Scientist: The target is an EF-hand domain-containing protein from Mesangiospermae.

Target sequence: MEINKLSQYESVFNHFDKNGDGKISPPELQQCVEAIGGTLSDEDAEEAVRIMDSDGDGLLGLDDFVRFLEEGKEEEKVNDLREAFKIYEMDGSGCITPKSLKRTLSRLGESRTIDECQVMISYFDLNRDGVLSFDEFKVMML

Starting minibinder: DEPRLFWKLLAYAILEEEAERRGGSDRRKRLRRRLLATIYQELAFVAAREEGELGEYFDFFERYFARRARRRGDDRSLRRFRRFFREFLRQ

Folding the sequences together gives this model.
Amino acid sequence: MEINKLSQYESVFNHFDKNGDGKISPPELQQCVEAIGGTLSDEDAEEAVRIMDSDGDGLLGLDDFVRFLEEGKEEEKVNDLREAFKIYEMDGSGCITPKSLKRTLSRLGESRTIDECQVMISYFDLNRDGVLSFDEFKVMML
Amino acid sequence: DEPRLFWKLLAYAILEEEAERRGGSDRRKRLRRRLLATIYQELAFVAAREEGELGEYFDFFERYFARRARRRGDDRSLRRFRRFFREFLRQ
Repeated sequence: MEINKLSQYESVFNHFDKNGDGKISPPELQQCVEAIGGTLSDEDAEEAVRIMDSDGDGLLGLDDFVRFLEEGKEEEKVNDLREAFKIYEMDGSGCITPKSLKRTLSRLGESRTIDECQVMISYFDLNRDGVLSFDEFKVMML
Repeated sequence: DEPRLFWKLLAYAILEEEAERRGGSDRRKRLRRRLLATIYQELAFVAAREEGELGEYFDFFERYFARRARRRGDDRSLRRFRRFFREFLRQ
């Protein structure tokens, strides 16, 4: 069951708000970014907070965090999905196939069999043709 | 919806990996993508806890971060993931 977006954002915010004071510092924001293996320099973290911080206290409140995540138009979100889809379908097929998914997972260092990739695809393969079209991928991601 | 959350996490991990490889991405866009991925990671662990599959999720992400650490010669992300998981278990 999916919680509404506000509740989801608040949960993550509170996880990184170690002091429980309702604010995230630049080092805490840096930790958020690095949770998935990304990097954010000290300077970039300071700048990011400065950009998002509406009251100028050098800290990031929940409202600022939510506003930043919701910033951007629906088309920008679809463009992200199209960019990711292109990486998955590098074989020129126009679809995510078990073979192309296996290759993509190998890039991330994860070894999966074709059968395992077939299962991953089957969860969202609406027309049961064994692959994911962009439309099916988009539905899954939204 | 655990399969959906996994696909979301994979998509954002791929986008981040490509941006690191190629450069030139909008800093605000990359930051937003990274924060969204963090949200999906937390939600995936909550869903896995509800379903009794928490060990499987831990093993998957630990392998992912371990492989990144070997490729990059830098285990900071692996250490952060392990800390995240320990703290998650305390909740």

Colleague: Every structure and change in binding we discuss is computed, not measured in a laboratory.

Scientist: The first step is R28S/R33M, in the binder's second helix. What happens?

Colleague: It is expected to be a weaker binder, so the starting design remains the parent. R28 lies against target I51 and F68 and pairs with E71, whereas serine holds no steady contact. M33 trades salt bridges to target D80 and E83 for contact with A48 and F68, and the binder shifts. Losing charge pairs probably hurts, but the substitutions cannot be judged separately.

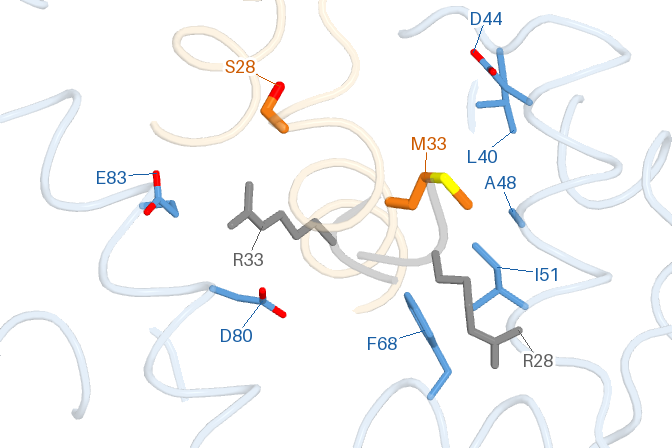
R28S/R33M with target I51, F68, D80 and E83, showing old side chains in gray, new ones in orange and target residues in blue. Only one of the repeated predictions is pictured each time, with dashes for its possible hydrogen bonds; the text goes by what most predictions agree on, which may be fewer bonds.

Scientist: What about A11T, in the first helix?

Colleague: That is expected to be a stronger binder, and it becomes the parent. Threonine keeps alanine's backbone hydrogen bond to target Y88 and its contact with M141. It also rests against Y88 and forms a further hydrogen bond to it, so a small side chain with a hydroxyl seems to suit this spot.

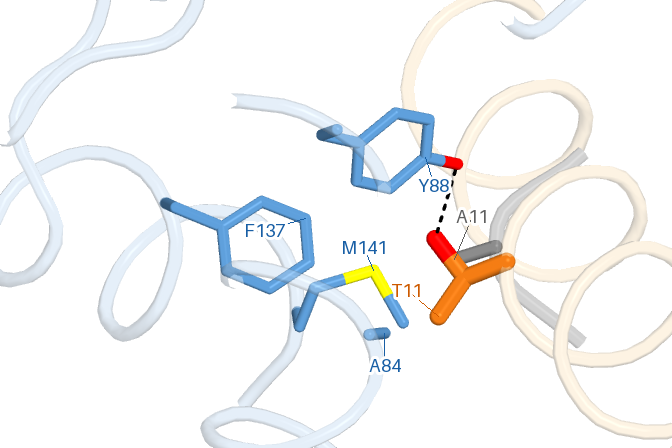
A11T with target A84, Y88, F137 and M141.

Scientist: And T11L/R32K?

Colleague: We expect a weaker binder. Leucine reaches target L81, A84 and F137 but gives up the hydrogen bonds from position 11 to Y88. K32 keeps the salt bridge to target E76 and touches I51, while losing D80 and F68. Either loss of polar bonding could be responsible.

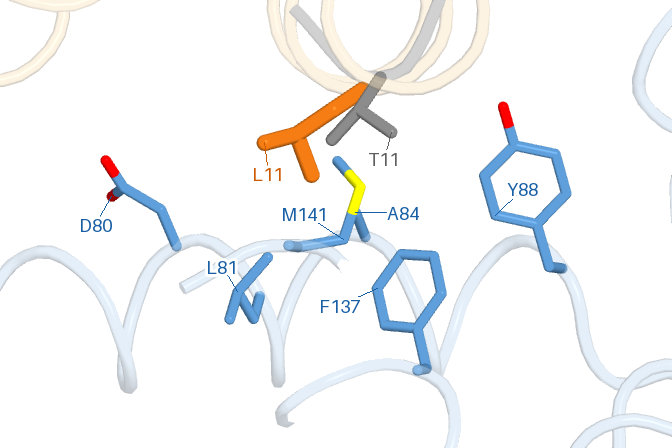
T11L with target L81, A84, Y88, F137 and M141.

Scientist: How does K8I/T38S fare?

Colleague: Predicted binding is about the same, so the parent stays. I8 still touches target M141 and removes a positive charge near target K5. In the second helix, S38 exchanges threonine's contacts with target V33 and I36 for contact with C32 and a hydrogen bond to its backbone. Together, these trades bring no clear gain.

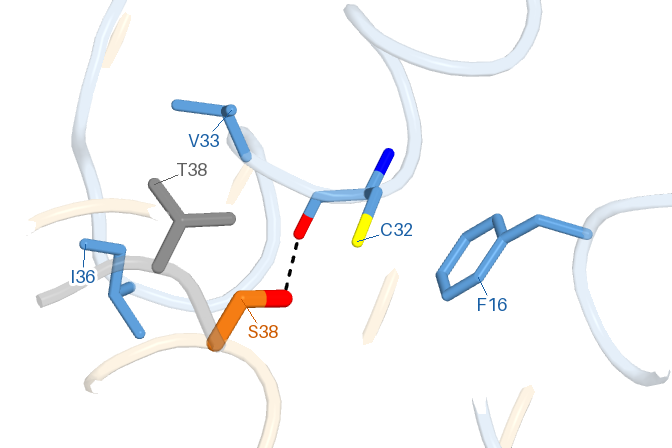
T38S with target F16, C32, V33 and I36.

Scientist: Next is T38V/V46S, both in the second helix.

Colleague: Again, little change in binding is expected. Valine, similar in shape to threonine, sits against target F16, C32 and I36. S46 loses the contacts valine makes with target Q8 and S11. Both positions may be tolerant, or the effects may cancel.

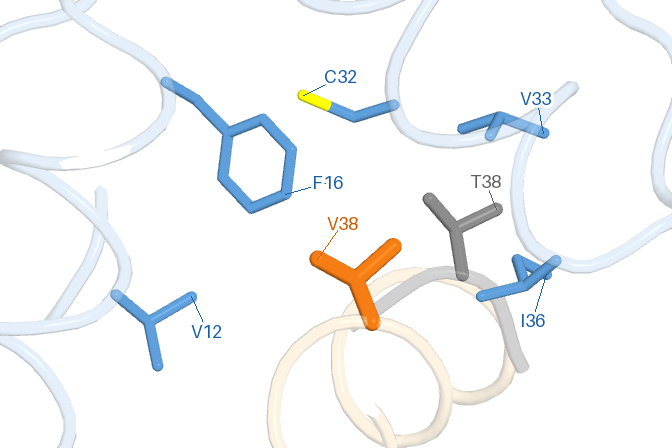
T38V with target F16, C32, V33 and I36.

Scientist: What does W7L do in the first helix?

Colleague: It is expected to give a weaker binder. Tryptophan fills a largely hydrophobic pocket lined by target Y88, I96, L101, M120, I121, F124, L132, F137 and M140, and hydrogen bonds to the M120 backbone. Leucine reaches only F124 and M140. Being hydrophobic is apparently insufficient here, since leucine lacks both the broad ring and its hydrogen bond donor.

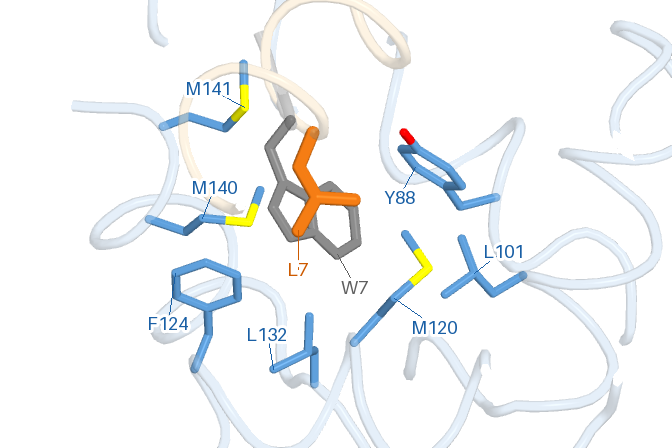
W7L with target Y88, L101, M120, F124, L132 and M140.

Scientist: Then E18D/R27Y, spanning the first and second helices?

Colleague: That is expected to be a much weaker binder. The shorter D18 still touches target I87 but loses the salt bridge to R107. R27 pairs with target D44, rests on E47 and hydrogen bonds to the E43 backbone. The binder shifts, leaving Y27 just grazing target E83. Both substitutions remove a charge pair, so either could contribute.

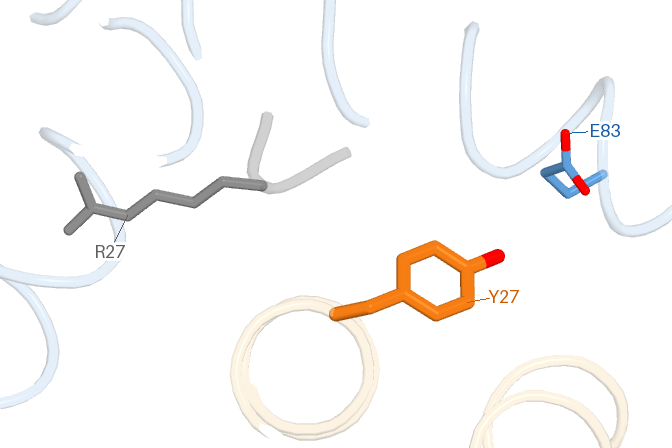
R27Y with target E83, the old binder overlaid on the new pose.

Scientist: What about A13L, in the first helix?

Colleague: It is expected to be a stronger binder and is carried forward with A11T. Alanine touches target L108, while leucine reaches I36. Elsewhere, binder I14 gains target Y88, and binder R28 and L31 gain F68, though binder Y12 loses D80. The larger side chain plausibly fills hydrophobic space that alanine leaves open.

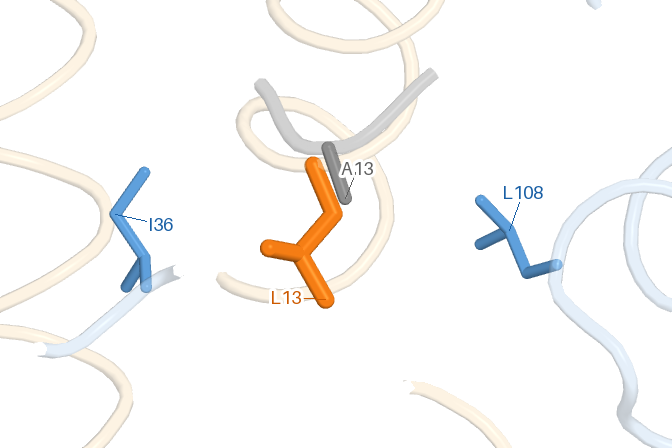
A13L with target I36 and L108.

Scientist: And E17D, one helical turn along?

Colleague: Binding is expected to be essentially unchanged, and we keep the parent. Glutamate only brushes target R107 and L108, whereas aspartate forms a salt bridge with R107 and leans on L108. The contacts don't explain why this brings no benefit.

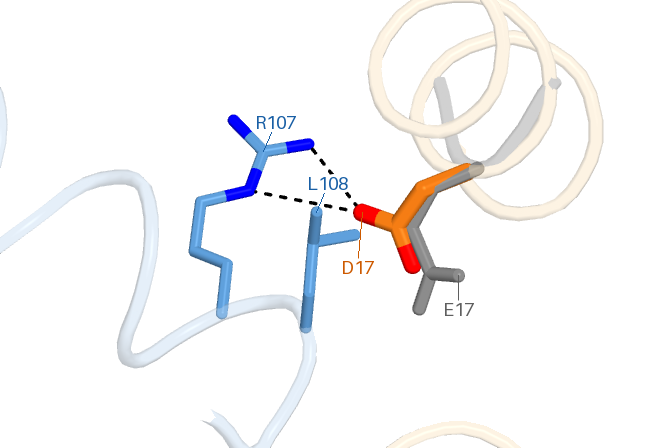
E17D with target R107 and L108.

Scientist: How about R32Y/F60H, in the second and third helices?

Colleague: The prediction is a much weaker binder. Y32 keeps contact with target F68 but loses L69 and the salt bridge to D80. H60 stays against target E110 and adds a hydrogen bond to it. The lost charge pair is a plausible cause, though the histidine cannot be ruled out.

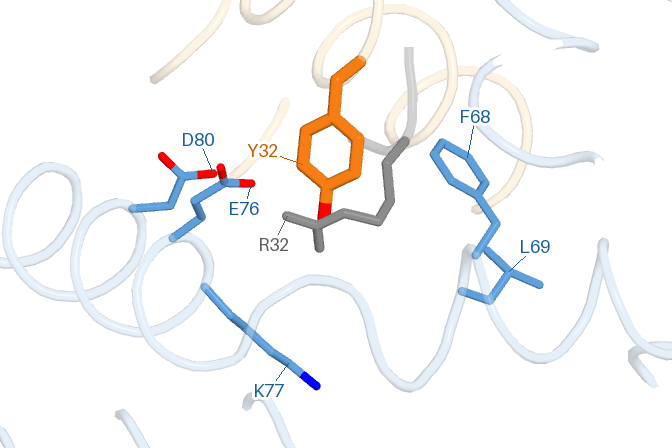
R32Y with target F68, L69, E76 and D80.

Scientist: Now L31V/E42L, both in the second helix.

Colleague: This is expected to be a stronger binder, and both substitutions join the parent. V31 leaves target F68 and nestles against D44, E47, A48 and I51. Where E42 touches only target V12, leucine also meets H15, F16 and I36. Replacing a charge beside this mostly nonpolar patch makes chemical sense, but either substitution could supply the gain.

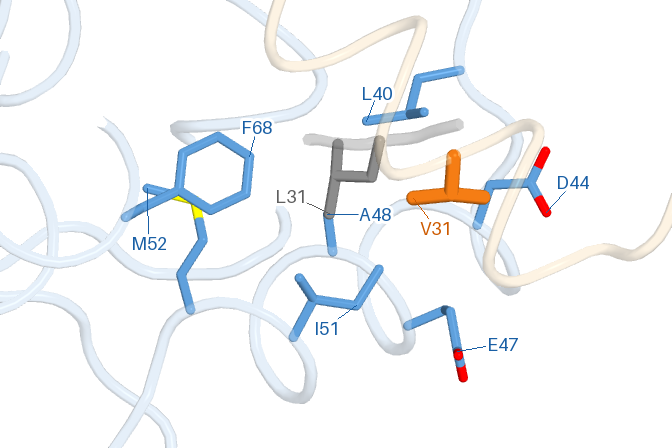
L31V with target D44, E47, A48, I51 and F68.

Scientist: What does L10I do in the first helix?

Colleague: It is expected to make a much weaker binder. Isoleucine keeps target L105 and adds L108, but the pose shifts. Binder W7 loses target F137, T11 loses its backbone hydrogen bond to Y88, and Y12 loses its bond to D80. Isoleucine branches closer to the backbone than leucine, which may disturb how this helix seats.

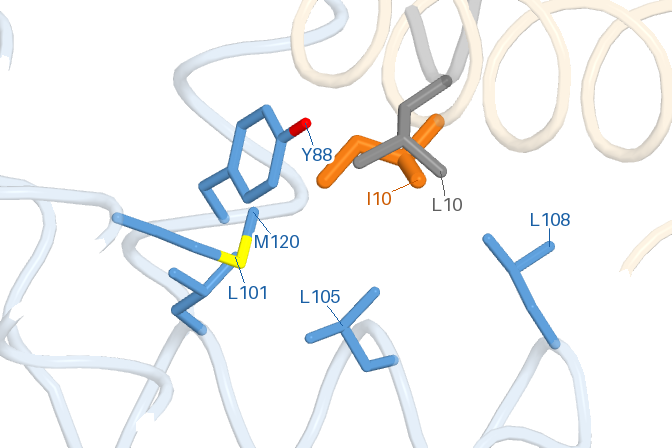
L10I with target Y88, L101, L105 and L108.

Scientist: And G55E, in the third helix?

Colleague: No real change in binding is predicted, so it is not kept. Neither glycine nor glutamate makes a lasting contact with the target, which probably explains the indifference.

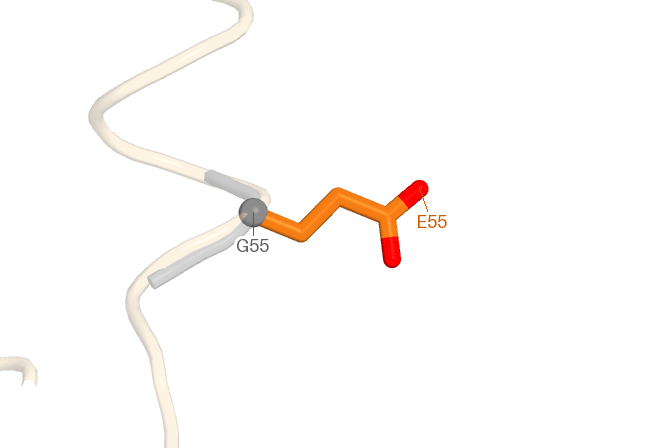
G55E, with no target residue close enough to be drawn.

Scientist: What happens with R27K?

Colleague: We expect a much weaker binder. Arginine pairs with target D44 and lies along E47, whereas lysine pairs with E83 in a shifted pose. Tyrosine at this position also ends up near E83, but here the substitution stands alone. Positive charge is apparently not enough, and arginine's reach and broad guanidinium group may help hold the binder in place.

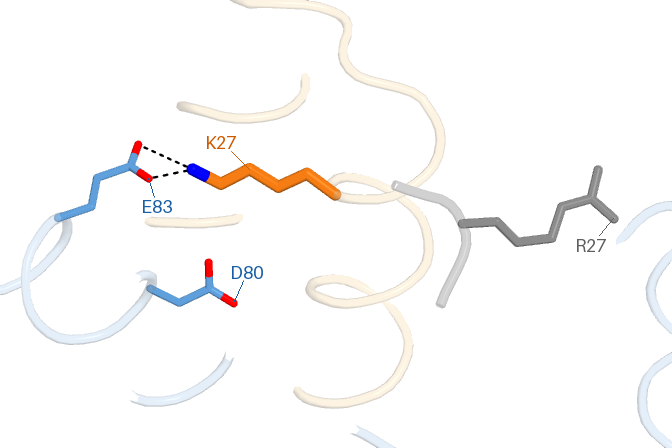
R27K with target D80 and E83, the old binder overlaid on the new pose.

Scientist: How does S77G fare, in the fourth helix?

Colleague: It is expected to bind about as well as the parent, which stays. Serine touches target G37 and hydrogen bonds to its backbone, while glycine only skims it. That bond to a target loop seems dispensable.

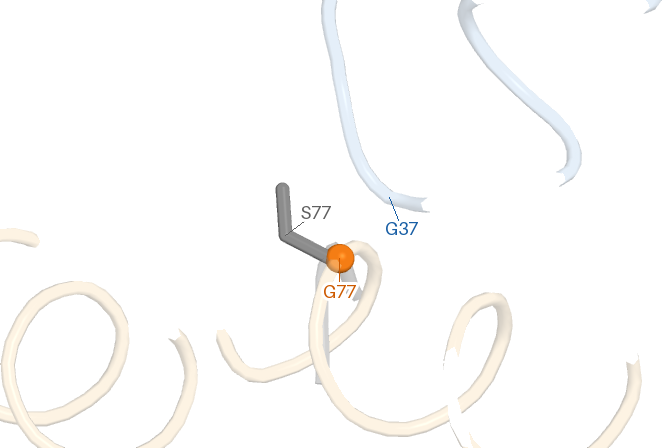
S77G with target G37.

Scientist: And R63T, in the third helix?

Colleague: Predicted binding hardly moves, so we leave it out. The salt bridge to target E110 gives way to contact with G109. This charge pair seems to matter much less than the one binder R27 makes.

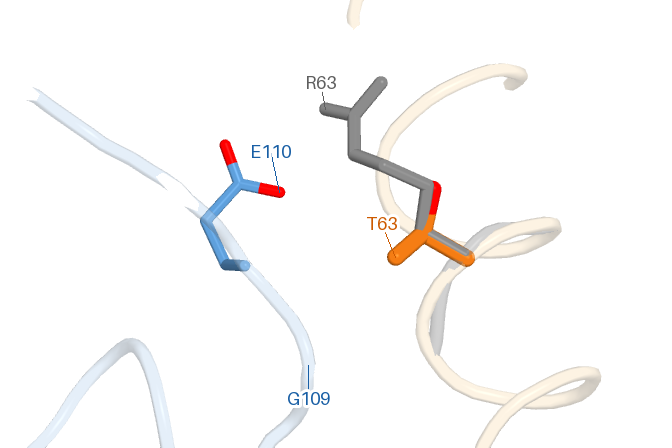
R63T with target G109 and E110.

Scientist: What about F88V, near the binder's C-terminus?

Colleague: That too is expected to bind much like the parent, and it is not kept. Phenylalanine rests against target H15, while the smaller valine finds no steady partner. The ring's contact appears to contribute little.

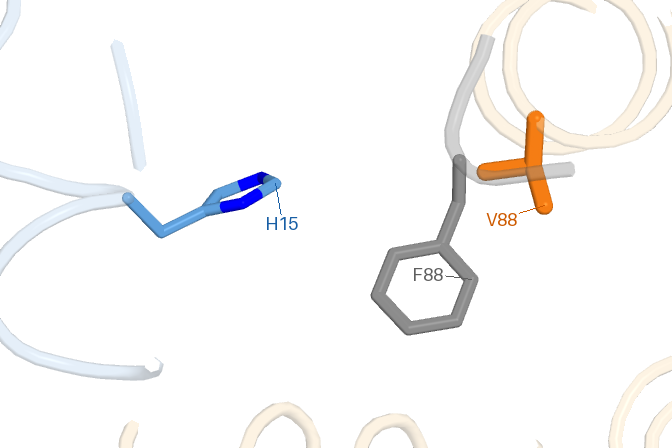
F88V with target H15.

Scientist: What does I14D do in the first helix?

Colleague: It is expected to be a much weaker binder. Isoleucine fits among target I87, T104, R107 and L108. Aspartate replaces that packing with a salt bridge to R107, and the binder shifts. The charge pair presumably cannot make up for the lost nonpolar contact and the cost of taking water away from a carboxylate.

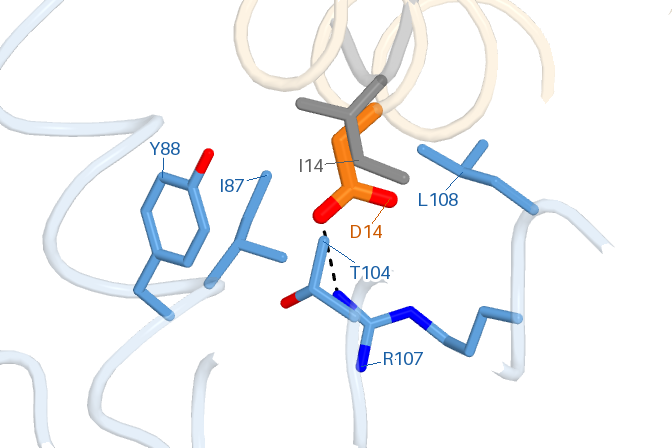
I14D with target I87, T104, R107 and L108.

Scientist: And E50Y, in the second helix?

Colleague: Expected binding is about level with the parent, so the substitution is dropped. Glutamate hydrogen bonds to target Q8, and tyrosine makes no consistent contact. That bond appears to add little.

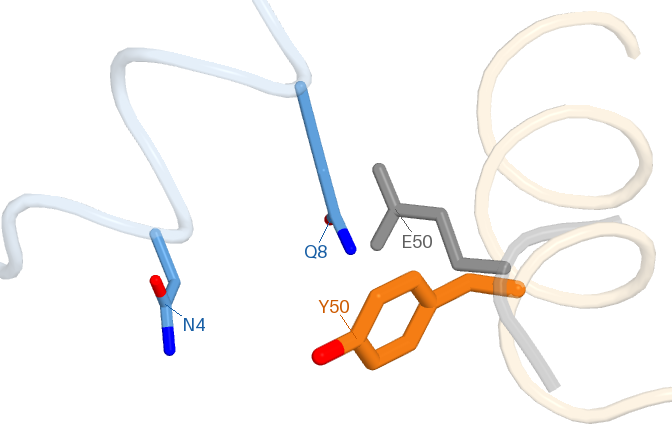
E50Y with target N4 and Q8.

Scientist: Which design comes out best overall?

Colleague: The one carrying A11T/A13L/L31V/E42L. It is expected to be a much stronger binder than the starting design, and its interface is predicted with confidence. In this model, binder L13 lies against target L108 rather than I36, so its exact partner is uncertain.

Final sequence: DEPRLFWKLLTYLILEEEAERRGGSDRRKRVRRRLLATIYQLLAFVAAREEGELGEYFDFFERYFARRARRRGDDRSLRRFRRFFREFLRQ

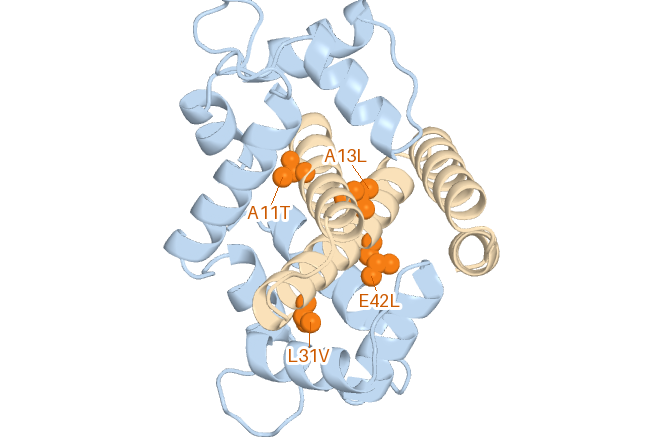
The whole final complex, with the target in pale blue, the binder in pale orange and side chains that differ from the start as orange spheres.

Scientist: So what does this target want from a binder?

Colleague: The predictions favor close nonpolar packing by the first two helices, supported by particular polar bonds. In the binder's first helix, that means tryptophan at 7 for the pocket around target M120 and F124, leucine at 10 against L105, threonine at 11 bonding to Y88, leucine rather than alanine at 13, and isoleucine at 14 between I87 and L108.

In the second helix, they favor arginine at 27, facing target D44, and V31 together with L42, which meet the patches around target I51 and F16. Binder arginines 28, 32 and 33, near the target's acidic E76, D80 and E83, look worth keeping, though the evidence comes only from paired substitutions. Single substitutions at binder positions 17, 50, 55, 63, 77 and 88 make little predicted difference.

The models argue against shrinking W7, putting a charge at 14, and assuming that similar residues are interchangeable. Both L10I and R27K look conservative, yet each shifts the pose and is expected to give a much weaker binder.